User: The target is Transcription regulator PadR N-terminal domain-containing protein.

Target sequence: MSNELIHNFLLGFIKLHILYHAQKEPIFGQEFKKELKRHGYDISFGTLYPIFHKLENKGYLKSKQENVNGKIRKYYSITKKGERLGDKWKMYTDNPDKLVLFDKF

Starting minibinder sequence: SDEEIIELGKYFGASLRQAEFQKETLSEEGLDDPEKMEKDIEELKELYEKAADEYLAGKNPNARKIYDEAYEEEAKKQ

Modelled complex:
């Protein structure tokens, strides 16, 4: 199976998983990367940040910045549009093991 | 073993339908290029259908039926 094919479907899963996670709590990039790694997905920031940006541009997320103890932290919150899309995918986002693992080939 | 072949049939059938659902959902929302996603789905389908017909059915004819049933059962969830 092509690595490019598997990668394309993995990116689609990550988009939907971001929306599920954002329904529960705001997303901080570094913490979300750690969350994916706990589920077996070691994804670079070079891959993740374009996805966050696209979801924000399409209206599924919005970003905010906070000054916490002199540090600027950017986080993403879900919008109502994002909630509706996340709800379509809810049955798969609670358990990443239910999602397609193309690498079993 | 026959049990392993049956489980592969379940996995492949469900996985194909999940991938199709992902494409349909993302394309409807403008998050992916519909033509690129359609091509990726066609490529995946060719691989899984070939595996089901040539490998699974060759080892256990029931595995092909399980593959078809798993695909349809997954579609009902969506």
């Amino acid at each position: 199976m092509s690595n490019e094919l598997i990668h394309n479907f993995l990116l689609g899963f990550i988009k939907l998983h971001i929306l599920y996670h954002a329904q529960k709590e705001p997303i901080f990039g570094q913490e979300f990367k750690k969350e994916l790694k706990r589920h077996g997905y070691d994804i670079s920031f070079g891959t993740l940040y374009p996805i966050f940006h696209k979801l924000e541009n399409k209206g599924y997320l919005k970003s905010k910045q906070e000054n916490v103890n002199g540090k600027i932290r950017k986080y993403y919150s879900i919008t109502k549009k994002g909630e509706r899309l996340g709800d379509k995918w809810k049955m798969y986002t609670d358990n990443p093991d239910k999602l397609v693992l193309f690498d079993k080939f | 073993s026959d049990e392993e072949i049956i489980e592969l049939g379940k996995y492949f059938g469900a996985s194909l339908r999940q991938a199709e659902f992902q494409k349909e959902t993302l394309s409807e929302e403008g998050l992916d290029d519909p033509e690129k996603m359609e091509k990726d789905i066609e490529e995946l389908k060719e691989l899984y259908e070939k595996a089901a017909d040539e490998y699974l059915a060759g080892k256990n004819p029931n595995a092909r039926k399980i593959y078809d049933e798993a695909y349809e059962e997954e579609a009902k969830k969506q």

All structures and binding effects here are predicted from modelled interfaces, not measured.

Does Glu29Leu+Leu44Gln in the binder make its association with the target less stable?

Expert: Yes, association is predicted to become less stable, so the starting design remains the current lead. Binder Glu29, on helix 1, hydrogen-bonds to target Tyr60, while Leu44, on helix 2, rests against target Leu5, Phe9 and Phe102. The variant cannot be placed reliably. Losing a hydrogen-bonding side chain or putting an amide in a greasy patch could each be responsible.

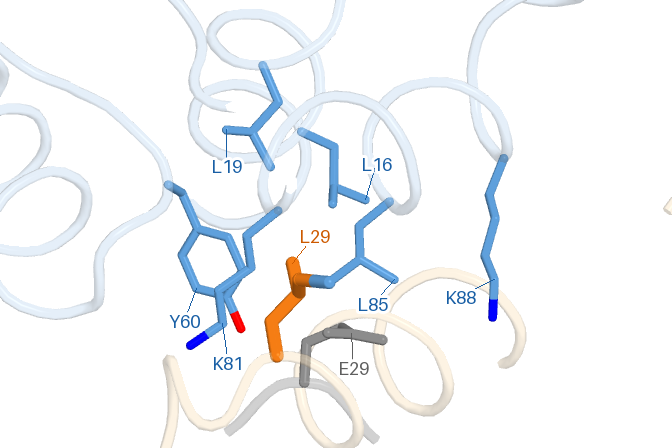
Glu29Leu, with the old side chain gray, the new one orange, and target residues including Tyr60 and Leu85 blue. Each close-up shows one of several predicted models, with close polar atoms joined by dashes; the description keeps to bonds found in a majority of the models.

User: Is Ala19Phe+Tyr48Leu a gain, a loss or neutral for binding?

Expert: Neutral, by prediction, and neither substitution is kept. On binder helix 1, Phe19 retains alanine's contact with target Phe9 and also reaches Leu5. On helix 2, Leu48 gives up tyrosine's faint contact with target Phe102. Binder Gln22 also loses target Trp89, so small gains and losses may cancel.

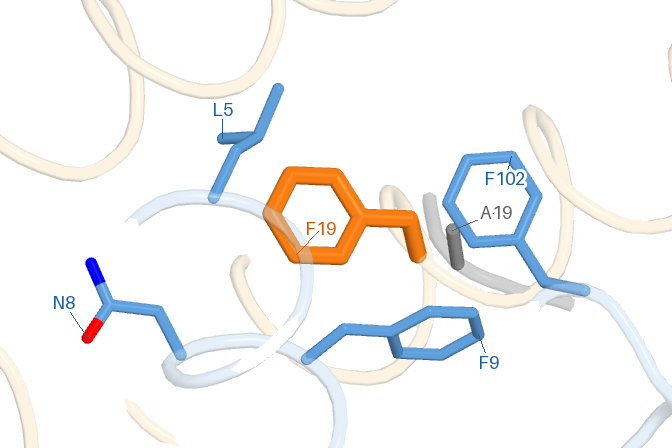
Ala19Phe beside target Leu5, Asn8, Phe9 and Phe102.

User: Is binding impaired by Leu47Phe?

Expert: No, predicted binding is preserved, and the current lead stays. Leu47, on binder helix 2, only grazes target Leu5, whereas phenylalanine lies against target Met1. A chain terminus is often mobile, which may make that contact worth little.

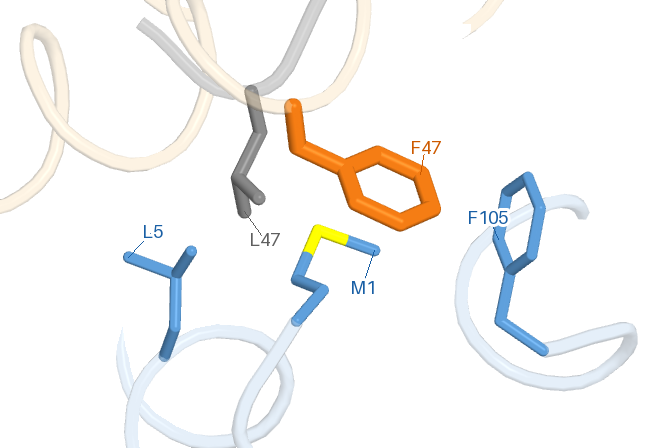
Leu47Phe with target Met1, Leu5 and Phe105.

User: Does Thr25Ile push affinity up or down?

Expert: Up, in the prediction, and this design becomes the current lead. Thr25, on binder helix 1, touches target Leu85, while isoleucine settles against target Lys88 and Trp89. Trading a hydroxyl for more hydrocarbon probably suits the indole ring and the lysine's aliphatic stem. Nearby, binder Gln22 gains target Phe13 and Leu16, although binder Gln18 loses its hydrogen bond to the target backbone at Val100.

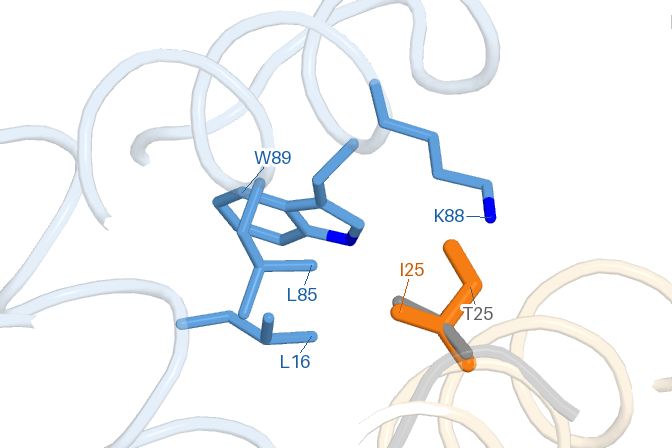
Thr25Ile among target Leu16, Leu85, Lys88 and Trp89.

User: Does Phe21Met+Leu44Val reduce how well the binder holds on?

Expert: No, the modelled hold is essentially unaffected, and the current lead stands. Binder Met21, on helix 1, meets target Tyr92 as phenylalanine does. Binder Val44 keeps target Phe9 and exchanges Leu5 for Leu101. Both sites appear to tolerate another hydrophobic side chain.

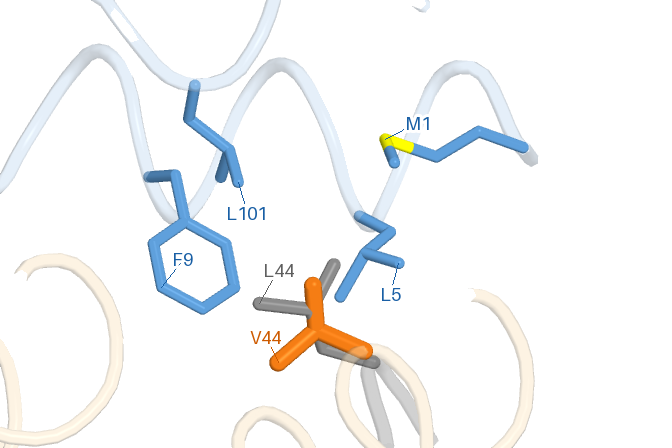
Leu44Val near target Met1, Leu5, Phe9 and Leu101.

User: Does Phe21Gln make the association less stable?

Expert: No, computed stability is about the same, so the substitution is not adopted. Either side chain at binder position 21 leans on target Tyr92, suggesting that this contact does not require an aromatic ring.

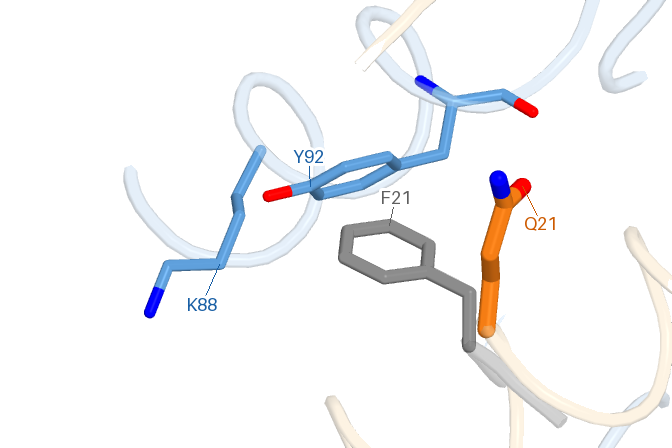
Phe21Gln beside target Lys88 and Tyr92.

User: Label Gln18Glu+Leu56Phe as gain, loss or neutral for binding.

Expert: A large predicted loss, and both are discarded. In the current lead, Gln18 on helix 1 brushes target Tyr92, Thr93 and Asp94, and Leu56 on helix 2 has no consistent target contact. The variant has no dependable bound arrangement. Repulsion between the new glutamate and target Asp94 is plausible, but the substitutions are not tested separately.

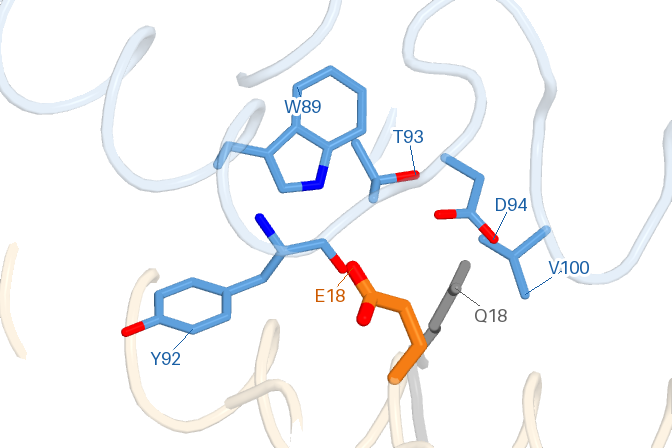
Gln18Glu laid onto the earlier design's pose, with target Trp89, Tyr92, Thr93 and Asp94.

User: Is binding impaired by Gln22Met+Tyr48Met?

Expert: Not at all; predicted binding is greatly enhanced, making this the current lead. Gln22, on binder helix 1, hydrogen-bonds to the backbone of target Phe9 in largely nonpolar surroundings. Methionine gives up that bond and nestles against target Phe9, Phe13 and Trp89, aromatic rings that should suit its flexible, sulfur-bearing chain. Binder position 48 moves from target Leu101 to Phe105, and binder Gln18 gains a hydrogen bond to the backbone of target Lys98. The credit belongs to the pair.

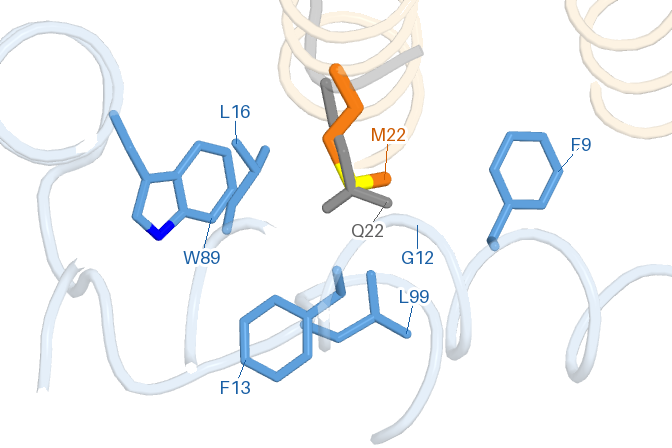
Gln22Met among target Phe9, Phe13, Leu16, Trp89 and Leu99.

User: Which way does Ser15Ala+Ile25Val push affinity?

Expert: Down, by prediction, so the current lead is unchanged. Position 15, on binder helix 1, touches target Leu101 as either serine or alanine. Binder Ile25 spans target Leu85, Lys88 and Trp89, but valine reaches only Leu85. The shorter reach is a likely cause, though removing the serine hydroxyl may contribute.

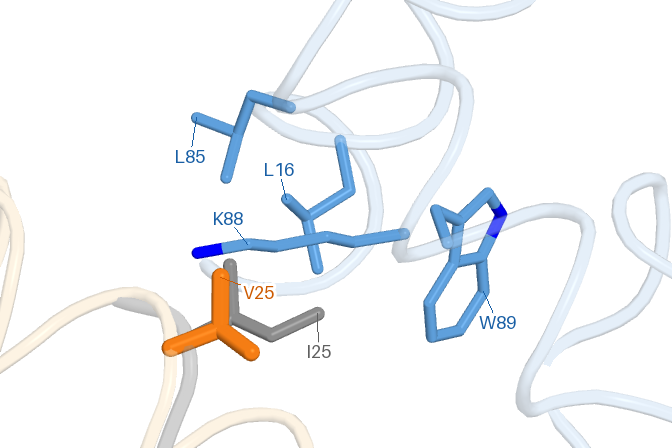
Ile25Val with target Leu16, Leu85, Lys88 and Trp89.

User: Does Ser15Arg reduce the binder's hold?

Expert: Yes, the predicted hold is reduced, and serine stays. Binder Arg15 leaves target Leu101 for Val100 and forms a salt bridge with target Asp94, but also approaches the positive charge of target Lys98. Binder Gln18 loses its contacts with target Trp89, Lys98 and Leu99. Repulsion and a disturbed neighbour seem to outweigh the salt bridge.

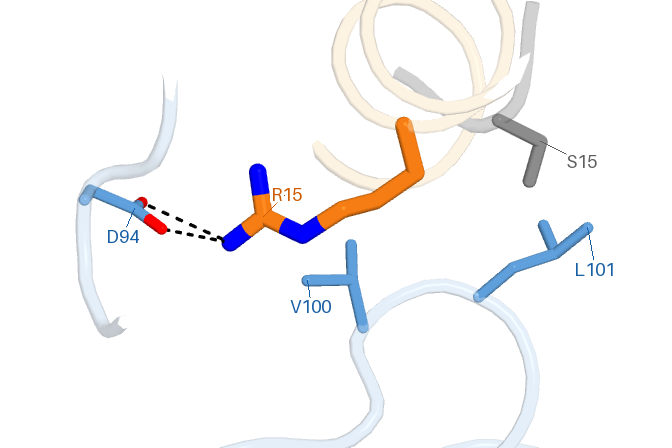
Ser15Arg near target Asp94, Val100 and Leu101.

User: Does Tyr11Trp+Gly30Trp destabilize the association?

Expert: Yes, it is expected to be far less stable, and neither substitution is kept. Tyr11, on binder helix 1, lies against target Lys104, and Gly30, in the following loop, skims target Lys54 and Lys58. No trustworthy placement emerges for the variant. Either indole might crowd the interface, or the loop may need glycine's backbone freedom.

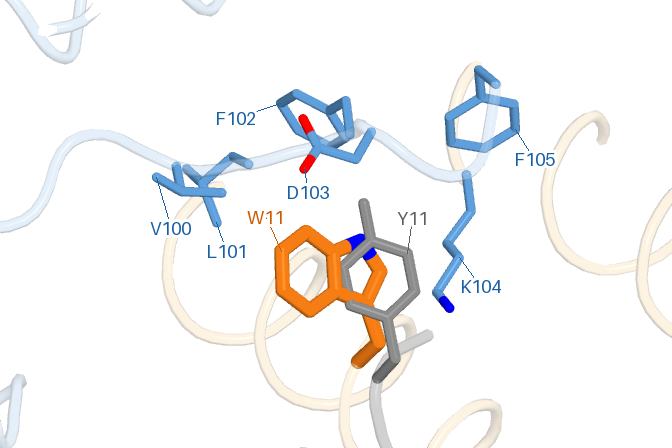
Tyr11Trp alongside target residues Val100 through Phe105.

User: Is Met22Ile+Glu43Lys a gain, a loss or neutral?

Expert: A predicted loss, leaving the current lead in place. Binder Ile22 keeps target Phe13 and Trp89 but trades Phe9 for Gly12. Position 43, on binder helix 2, touches target Leu5 with either charge. Branched isoleucine may fit the aromatic cluster less well than methionine, although the charge reversal could also matter.

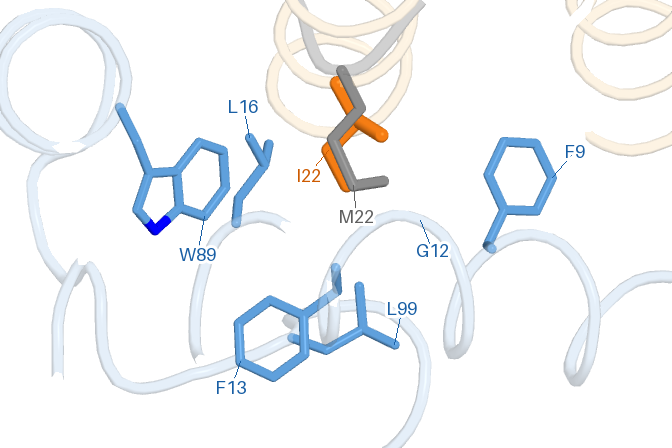
Met22Ile among target Phe9, Gly12, Phe13 and Trp89.

User: Is binding impaired by Arg17Val+Leu31Tyr?

Expert: Yes, severely in the prediction, so both are dropped. Arg17, on binder helix 1, has only a glancing contact with target Tyr92. Binder loop residue Leu31 tucks against target Lys54, Leu55, Lys58 and Tyr60, while its backbone hydrogen-bonds to target Lys15 and Lys54. Tyrosine may be too large there, but the variant's placement is too uncertain to confirm that.

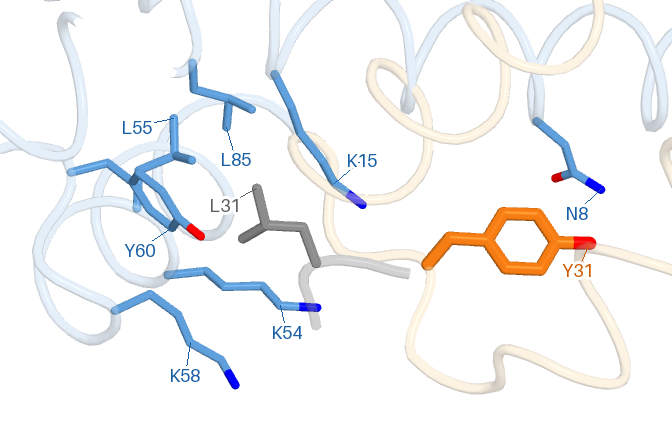
Leu31Tyr laid onto the earlier design's pose, with target Lys15, Lys54, Leu55, Lys58 and Tyr60.

User: Does Glu4Lys+Phe21Gln move affinity up or down?

Expert: Up, as modelled, and this becomes the current lead. Binder Phe21 lies against target Lys88, Trp89 and Tyr92, whereas glutamine hydrogen-bonds to target Thr93 and the Tyr92 backbone. Binder Arg17 gains a salt bridge with target Asp94, and binder Gln18 a hydrogen bond to the backbone of target Asn95. Position 4, on binder helix 1, has no lasting target contact before or after. Since Phe21Gln alone is neutral in an earlier design, the benefit may depend on Lys4 or on the methionines added since.

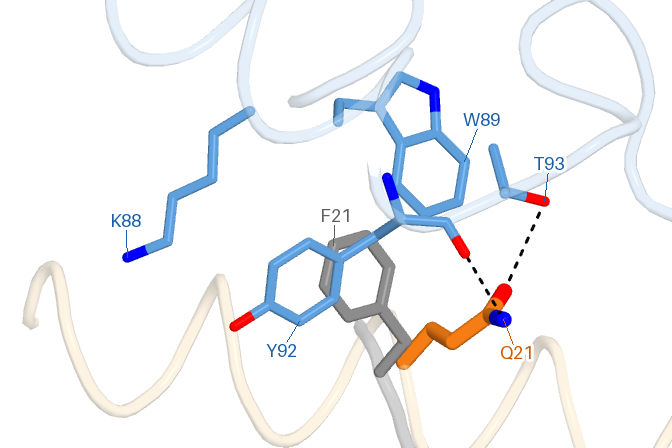
Phe21Gln with target Lys88, Trp89, Tyr92 and Thr93.

User: Does Lys36Tyr+Leu44Phe loosen the hold on the target?

Expert: Yes, the computed hold is much reduced, and the current lead stays. On binder helix 2, Tyr36 rests on target Asn8, which lysine scarcely reaches, and Phe44 adds target Leu5 to Met1, Phe9 and Leu101. These local gains do not explain the result. The extra bulk may shift the binder, since its Tyr11, Gln18 and Leu31 lose target Val100, Trp89 and Lys54, respectively.

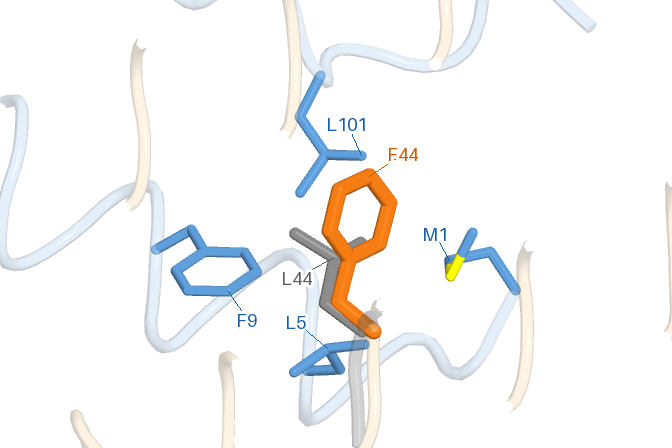
Leu44Phe near target Met1, Leu5, Phe9 and Leu101.

User: Does Gln21Phe+Ile25Val make the association less stable?

Expert: Yes, predicted stability falls, and neither is carried forward. Binder Phe21 meets target Trp89 and Tyr92 but cannot make glutamine's hydrogen bonds, and binder Arg17 loses its salt bridge. Binder Val25 keeps target Leu85 while losing Lys88, Trp89 and Tyr92. Either change could account for the decline.

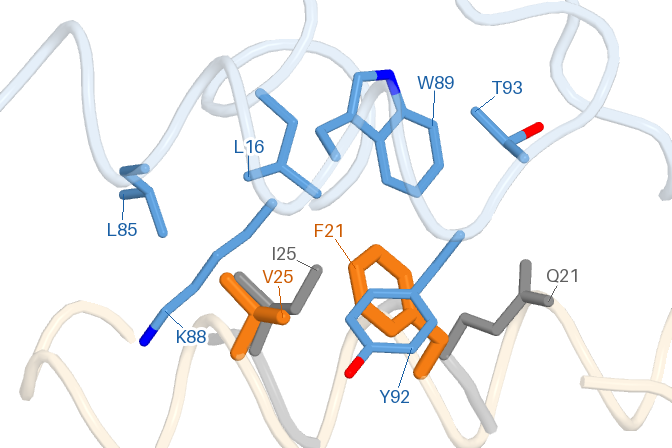
Gln21Phe+Ile25Val with target Leu85, Lys88, Trp89, Tyr92 and Thr93.

User: Label Ser15Tyr+Leu31Glu as gain, loss or neutral.

Expert: A large loss in predicted binding, so the current lead stands. Binder Tyr15 trades serine's contact with target Leu101 for Phe9, Phe13, Val100 and a hydrogen bond to the Ile6 backbone. Binder Glu31 forms a salt bridge with target Lys58 and a hydrogen bond to Tyr60, but loses leucine's contacts with target Lys15, Lys54 and Leu55. Binder Tyr11 also parts from target Lys104 and Phe105. The new interactions seem to come at the expense of the wider fit.

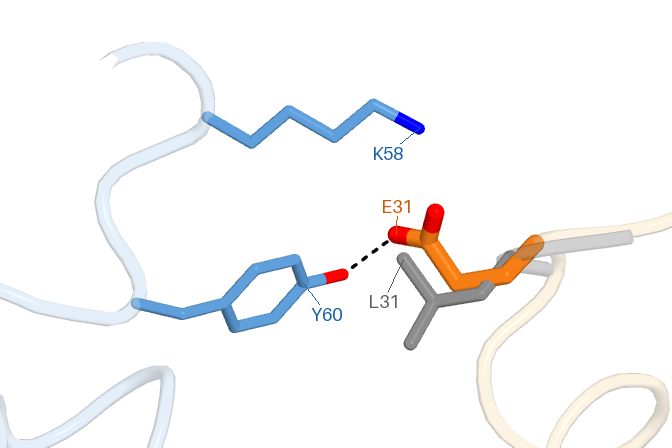
Leu31Glu with target Lys58 and Tyr60, the old binder laid onto the new pose.

User: Is binding impaired by Gln21Phe+Lys36Gln?

Expert: Yes, predicted binding is impaired, and the pair is set aside. Binder position 36 hardly reaches target Asn8 either way. Binder Phe21 again rests on target Trp89 and Tyr92 in place of glutamine's hydrogen bonds, and the links from binder Arg17 and Gln18 to target Asp94 and Asn95 disappear. The recurrence points toward position 21 without isolating it.

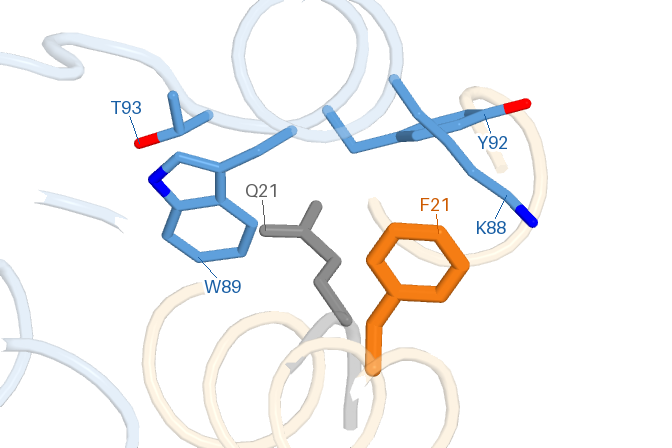
Gln21Phe beside target Lys88, Trp89, Tyr92 and Thr93.

User: Which design is best overall, and what does this target want from a binder?

Expert: The best carries Glu4Lys+Phe21Gln+Gln22Met+Thr25Ile+Tyr48Met. It is predicted to bind far better than the starting design, with a confidently modelled interface.

Final sequence: SDEKIIELGKYFGASLRQAEQMKEILSEEGLDDPEKMEKDIEELKELMEKAADEYLAGKNPNARKIYDEAYEEEAKKQ

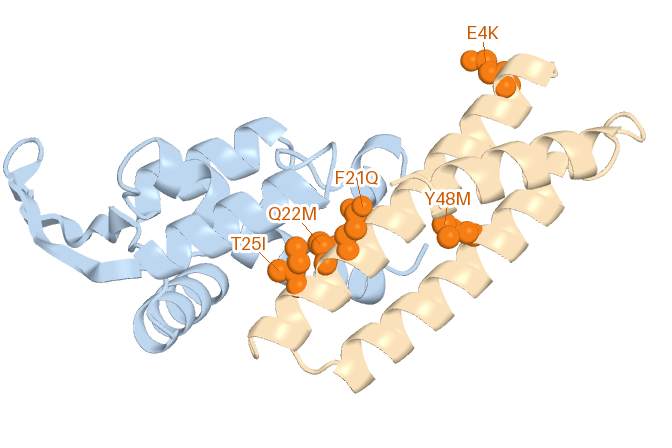
The final complex, with the target pale blue, the binder pale orange and side chains that differ from the start as orange spheres.

The predictions favor medium-sized hydrophobic side chains along binder helix 1. Isoleucine at 25, the only substitution that helps when made alone, covers target Leu85, Lys88, Trp89 and Tyr92. Methionine at 22 fits among target Phe13, Leu16, Trp89 and Leu99. Binder Tyr11 anchors one end against target Val100, Leu101, Lys104 and Phe105, and binder Leu31 anchors the other against target Lys54, Leu55 and Tyr60. On helix 2, position 44 appears to suit leucine or valine against target Phe9.

Around this core, the models favor polar partners. Binder Gln18 and Gln21 hydrogen-bond along the target stretch from Tyr92 to Val100, and binder Glu29 to target Tyr60. Binder Arg17, Glu28 and Asp32 pair with target Asp94, Lys88 and Lys15, respectively.

The predictions argue against arginine at binder position 15. With less certainty, because the substitutions come in pairs, they also disfavor valine at 25, isoleucine at 22, glutamate at 18, leucine at 29, glutamine or phenylalanine at 44, tryptophan at 11 or 30, replacing Leu31, and restoring Phe21 in the final design. Added bulk or a new salt bridge seems to offer little when it displaces existing contacts.